# Side-chain swaps in a minibinder against a DUF4944 protein

A tyrosine sits between an aspartate-bearing stretch of strand and a leucine on our target, a DUF4944 domain-containing protein from Bacillales. Against this site we follow a ranked series of mutants of a 63-residue minibinder. All structures here are computer models, and every effect on binding is predicted from them rather than measured.

Target sequence: MKKKQYLKWVLLVLILGIGGYWYYSNNAIWGTSDNGMWKANYKKNSDETVGGWIGHIEQKSGGKVQIKEIRFTDNEKTLMKDGNFHEKRREDGEDRSVTKLDPFSTDFYLGNPPKKNHVYKLHITWEKKGHFQTDTFRLK

Starting binder: NDGVTVTVTVVPIPGTDTELHTYHIDIDGVKSSVIMYADEDHPPLDPEKIRLFLIVQKRKRRQ

Here is the predicted structure of the unmutated complex.
């Protein structure tokens, strides 16, 4: 049979793959910590009124922990550091330290578009039963 | 004002081109702060954008 039929098929797949990749890849960087406990992304805000890019982090495992600090870096330069998660937005009993059955998640940063060839990392420090641990992972 | 105010204090870091921007946040009387570092490669954010961001966050989390 004609060899050129499968070549047309291969080219079509390549064109669709390249187009699809470009369509999806222009908006976000993301990462998961090595222990699987944290997933995060940094993507363009769909809310044009606020604008900018939003960093979001979610706890995926590990049970109840107390978040102590989140730090976001660009090529080892600190862009943001926040340690006020248990300061809760209210004194009335909003208790961020109560993480059983409610996985931790937050928007941790609002900022500028990521720069090409820069290394973006999250550093999340948390405590469980008096032990502190920092998980560091790259968003790409 | 939707119960959210943001002010900023800027302190240059001696010996560097970096400025420490502390955003003083008050949401319904609850005060907190966030530290962001700014330089030529990371220009500072407009405090009004941060205030709007926090208003949206407040709506998403409050019922």

That tyrosine is Tyr109, initially touched by the binder's Met36. The binder's third strand pairs with the target's backbone at Leu79 and Lys81, the following loop reaches Asp74, Lys77 and Lys115, and the helix lies against Asp107. Residues numbered above 63 always belong to the target; lower numbers belong to the binder unless marked otherwise.

## I35R and H42R

Predicted affinity for I35R with H42R is compromised. Ile35 normally pairs with the backbone of Lys81, while His42 hydrogen-bonds to Asp74 and rests against Leu79. The mutant cannot be placed reliably on the target, and neither arginine can be blamed alone.

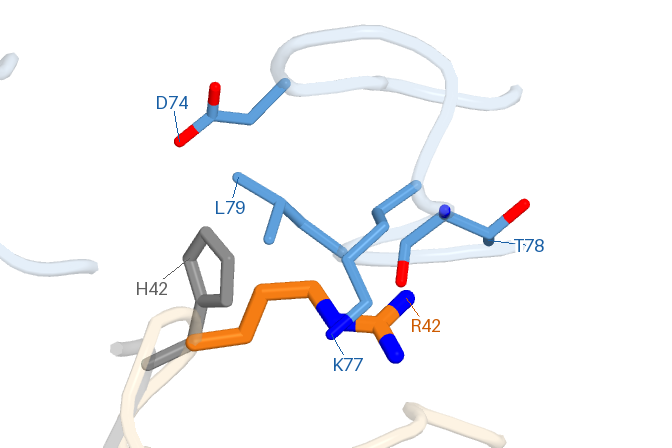
H42R laid onto the earlier design's pose near Asp74 and Leu79, with the old side chain gray, the new one orange and target residues blue. Here and below, any dashes link polar atoms that lie close in one sampled model; some don't hold up in repeat predictions, and the text doesn't count them.

## F53E

With F53E, the binder's modelled hold on the target loosens. Phe53, on the helix, lies against the target's Ile54, Asp107 and Leu110. The mutant has no dependable pose, but a carboxylate plausibly fits poorly between hydrophobic side chains and another acid.

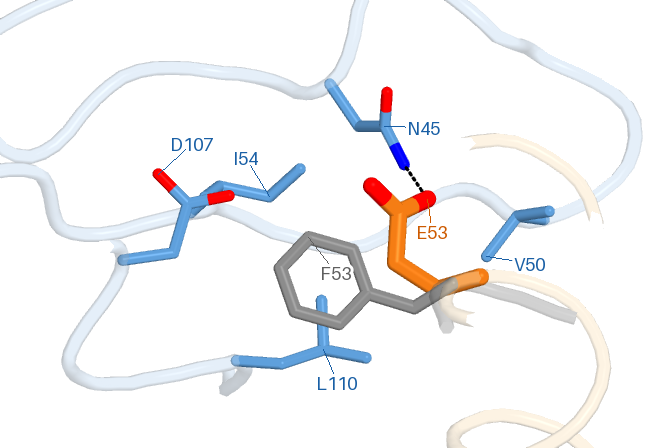
F53E beside target Ile54, Asp107 and Leu110.

## L45F

Checked in silico, L45F looks like an upgrade. In the loop, leucine touches Leu110, whereas phenylalanine meets Tyr109 and Gly111. Val34 and Ile50 also gain contacts as Met36 loses its own, so the benefit may come from wider repacking. This mutant becomes the running best.

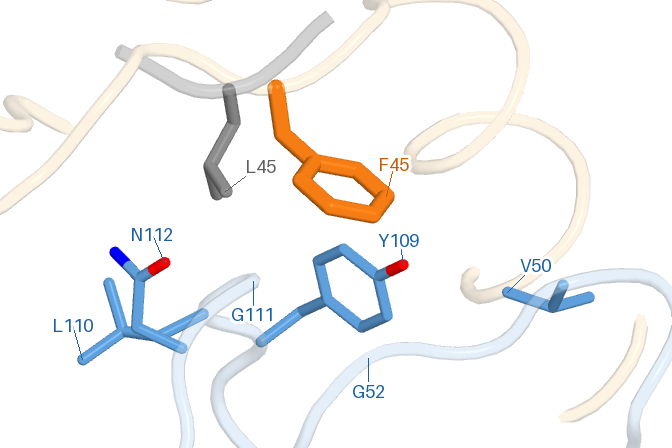
L45F with target Tyr109, Leu110 and Gly111.

## D41Y and H42Y

Together, D41Y and H42Y push predicted binding sharply downward. In the running best, these loop positions hydrogen-bond to Lys115 and Asp74, respectively. The tyrosines may crowd this polar corner, though the mutant yields no trustworthy arrangement to inspect.

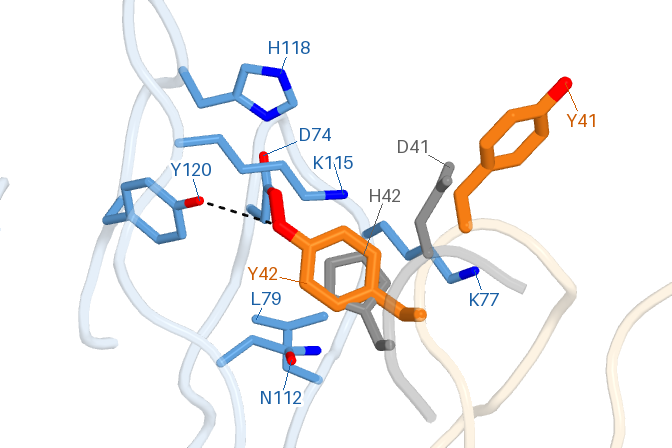
D41Y and H42Y near target Asp74, Leu79 and Lys115.

## I50F

With I50F, binding is expected to increase relative to the running best. Both side chains reach Tyr109 from the helix, but a ring may offer it a broader surface. The pose also shifts, bringing Ile25 and Ile27 of the second strand against Arg96. The swap is carried forward.

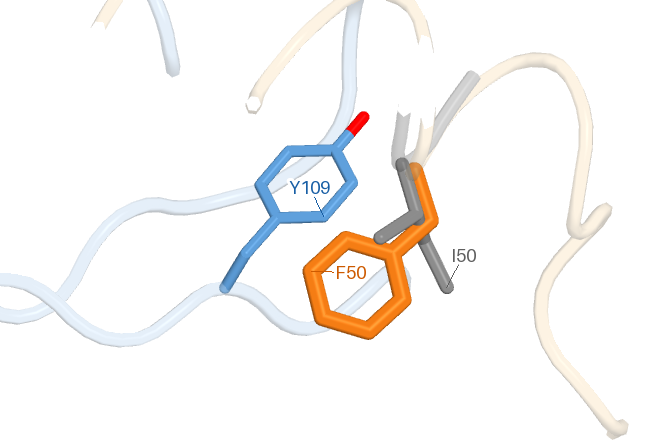
I50F beside target Tyr109.

## D39N and R62V

Predicted affinity for D39N with R62V is badly compromised. The loop's Asp39 forms a salt bridge with Lys77; neutral asparagine only grazes that lysine, and Thr18 loses its hydrogen bond to it too. Helix position 62 has no lasting contact before or after, which makes the lost charge at 39 the likelier cause.

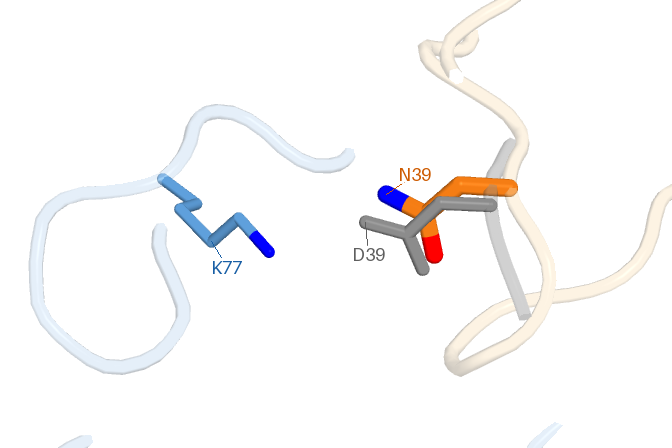
D39N beside target Lys77.

## R62Q

With R62Q, the computed hold is essentially unchanged. Neither residue engages the target steadily from this end of the helix, which may explain the tolerance. The running best keeps Arg62.

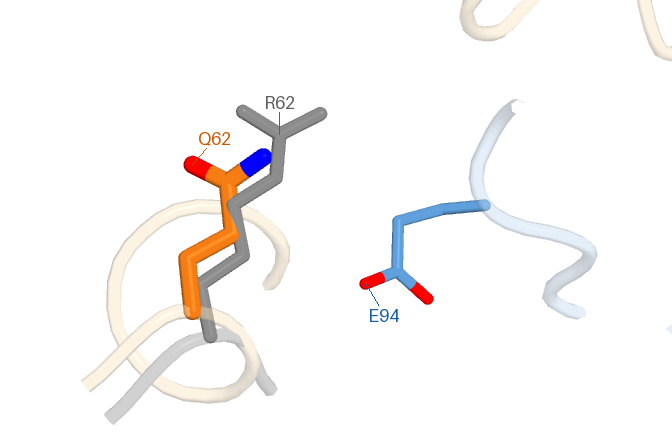
R62Q near target Glu94.

## M36Y

In silico, M36Y looks like a downgrade. On the third strand, methionine now touches Leu110, while tyrosine meets Tyr109 instead. Despite gains elsewhere, Ile25 and Ile27 leave Arg96, suggesting that the rigid ring disturbs how the sheet sits.

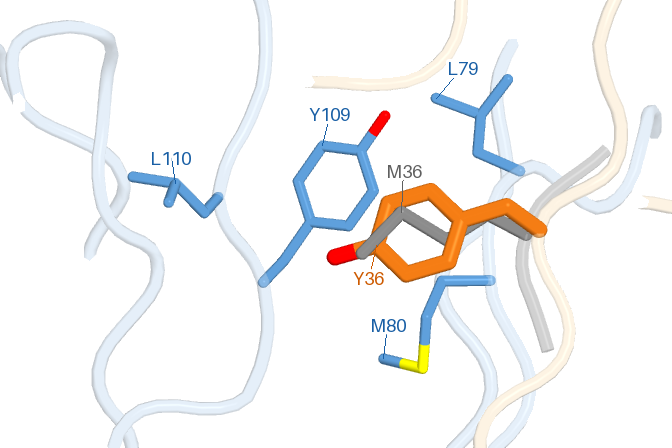
M36Y among target Met80, Tyr109 and Leu110.

## S32G

Basically, S32G pushes predicted binding downward. Ser32, on the third strand, rests against Asn84 and hydrogen-bonds to Arg96. Glycine has no hydroxyl for that bond and scarcely reaches Asn84, a likely reason for the decline.

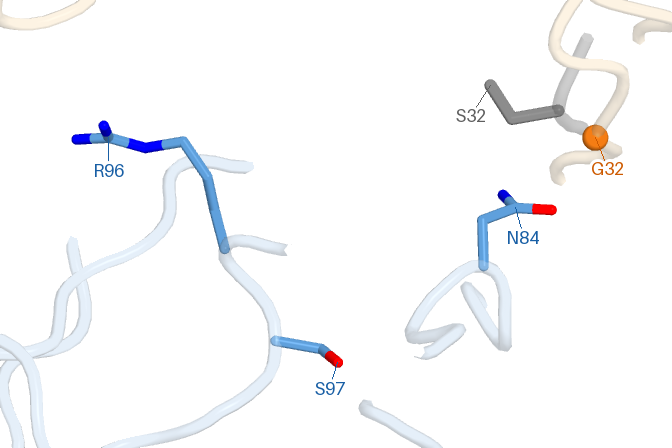
S32G near target Asn84 and Arg96.

## H42F and L52Q

With H42F and L52Q, binding is expected to fall far below the running best. Phenylalanine cannot reproduce the hydrogen bond from His42 to Asp74, while Leu52, on the helix, only brushes the target's Val50. Suspicion falls on position 42, but the swaps are not separated and the mutant's placement is uncertain.

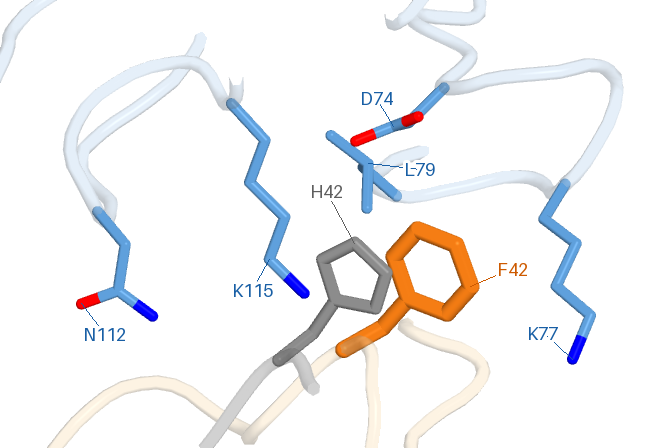
H42F near target Asp74 and Leu79.

## M36L and Y37M

Modelled affinity for M36L with Y37M is compromised. Leu36 keeps Leu110 and adds Met80, and Met37 preserves both the Thr78 contact and the backbone pairing with Leu79. These local contacts do not explain the drop, although elsewhere Ile25 leaves Arg96 and Phe45 leaves Leu110.

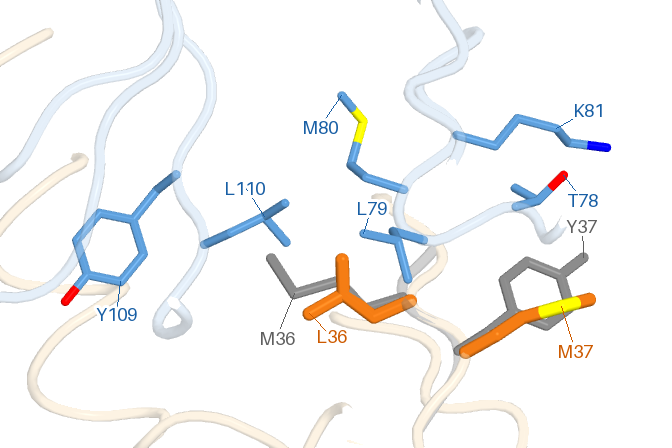
M36L and Y37M with target Thr78, Leu79, Met80 and Leu110.

## S32N

With S32N, the predicted hold loosens. Asparagine still touches Asn84, but the hydrogen bond to Arg96 disappears, as does the packing of Ile25 and Ile27 there. Read alongside glycine, this suggests that the position suits serine's short hydroxyl specifically.

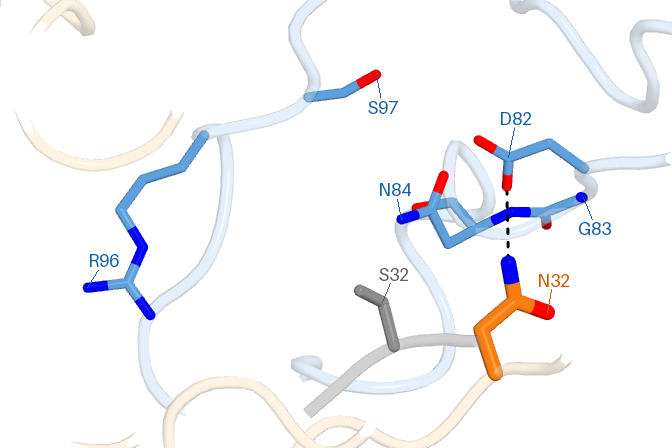
S32N near target Asn84 and Arg96.

## F50M

Checked computationally, F50M looks like a downgrade. Phe50 lies against Tyr109, which methionine hardly touches. With isoleucine and methionine both ranking below phenylalanine, an aromatic face seems to matter more than hydrophobicity alone.

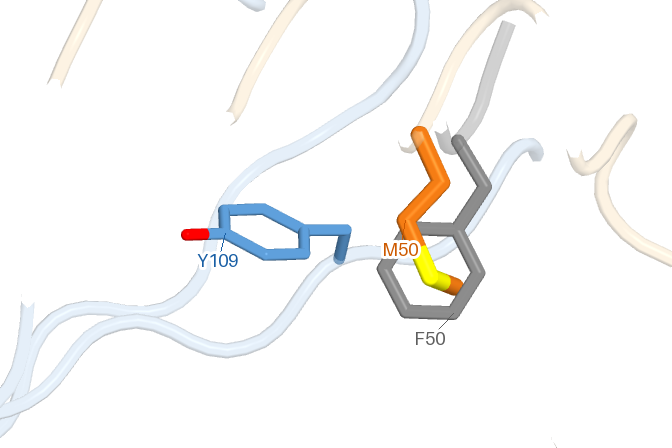
F50M beside target Tyr109.

## T18S

T18S moves predicted binding downward. Thr18 hydrogen-bonds to Lys77 from a loop, whereas serine makes only glancing contact. Both carry a hydroxyl, so threonine's methyl group may help hold it in position.

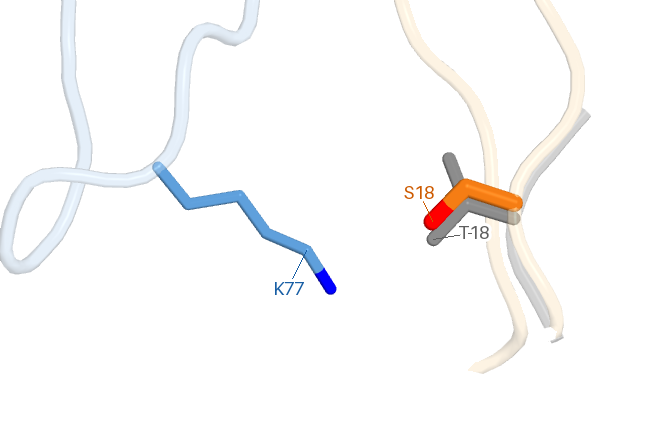
T18S beside target Lys77.

## I35D and P43Q

Once I35D and P43Q are made, binding is expected to rise above the running best. Asp35 keeps isoleucine's backbone pairing and packing with Lys81, and Gln43, like proline, only skims Asn112. Val34 gains Met80, and Tyr37 settles against Leu79. An acid near a lysine could help, but no salt bridge appears and neither swap is tested alone. Both are carried forward.

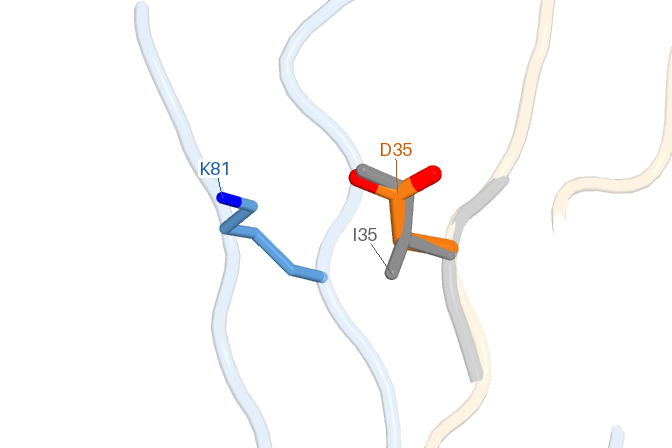
I35D beside target Lys81.

## F45V

Predicted affinity for F45V is greatly improved. Valine keeps Tyr109 and Leu110 but gives up Gly111. The binder's Lys49 now hydrogen-bonds to the backbone of target Thr49 and lies against target Val50 and Tyr109. Since phenylalanine outranks leucine, size alone is no explanation; valine's compact, beta-branched shape may let the helix settle in this background. Val45 joins the running best.

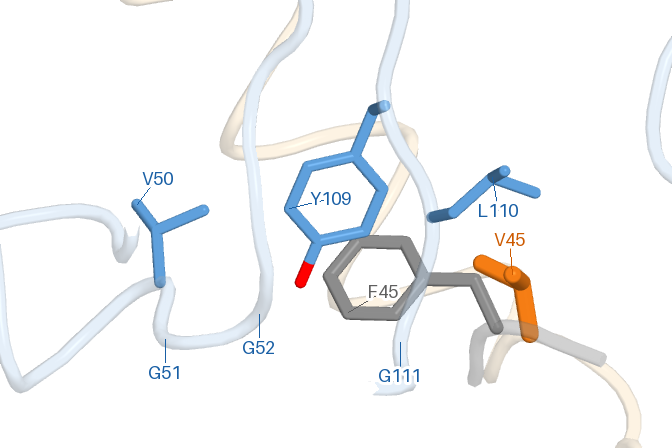
F45V among target Val50, Tyr109, Leu110 and Gly111.

## L54D

With L54D, the modelled hold loosens considerably. The binder's Leu54 only grazes Arg96, and aspartate only grazes Lys88, so direct contacts explain little. However, Ser33 loses its backbone hydrogen bond with Asn84, Val34 leaves Met80 and Gln57 leaves Asp107. A charge here may upset how the binder's helix packs against its own sheet.

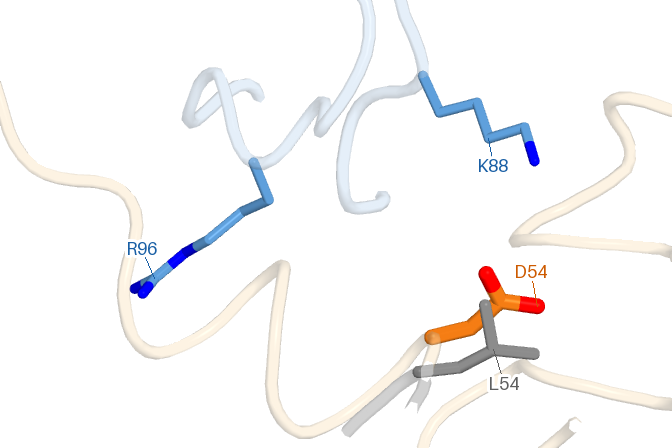
L54D near target Lys88 and Arg96.

## F53Y

In silico, F53Y looks like a wash. Phe53 touches the target's Ile54, Asp107, Phe108 and Tyr109; tyrosine retains target Ile54 and Tyr109. Given the glutamate result, the ring appears to be what counts. The running best keeps Phe53.

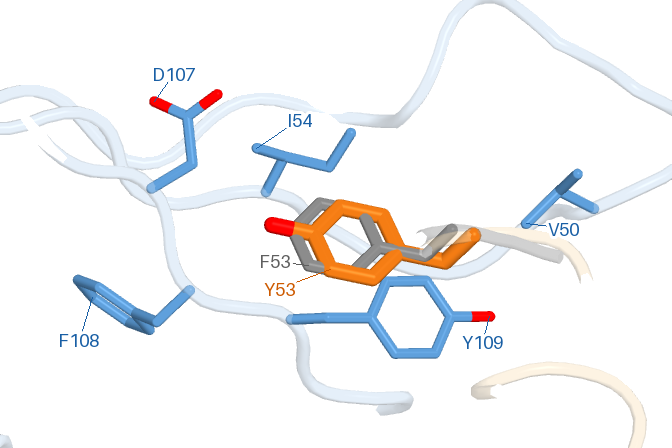
F53Y among target Ile54, Asp107, Phe108 and Tyr109.

## I35D, P43Q, L45V and I50F together

The overall best design carries these four swaps relative to the start, reaching Val45 by way of phenylalanine. It is predicted to bind far better than the starting binder, and its interface is modelled with confidence.

Final binder: NDGVTVTVTVVPIPGTDTELHTYHIDIDGVKSSVDMYADEDHQPVDPEKFRLFLIVQKRKRRQ

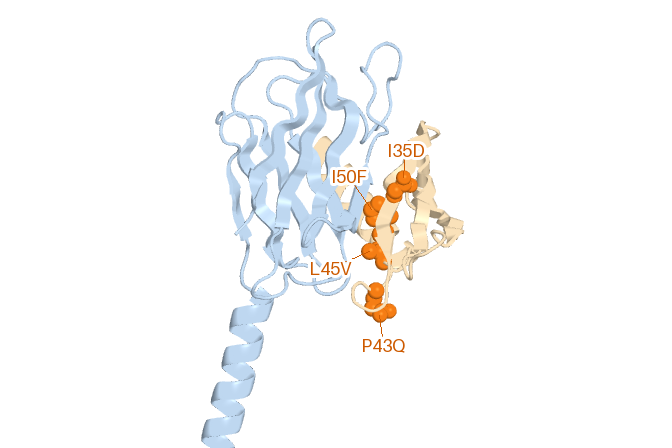
The whole final complex, with the target pale blue, the binder pale orange and side chains that differ from the start as orange spheres.

## What this target wants

The predictions favor a strand paired with the target's backbone at Leu79 and Lys81, through binder positions 37 and 35, beside a hydrophobic cluster around Tyr109. That cluster does best with valine at 45, phenylalanine at 50 and an aromatic ring at 53, with Lys49 alongside. Asp35 and Gln43 are favored as a pair.

Around this core, the models favor precisely placed polar groups: Asp39 and Thr18 for Lys77, His42 for Asp74, and Ser32 for Arg96, where Ile25 and Ile27 also pack. Support for Asp39 and His42 comes only from double mutants. In the final model, Arg61 and Arg62 form salt bridges with Glu94, although position 62 tolerates glutamine in an earlier background.

The predictions argue against acids at binder positions 53 and 54, tyrosine at 36 and methionine at 50. They also discourage replacing the polar partners of Asp74, Lys77 and Arg96, where even a swap as mild as threonine to serine carries a predicted cost.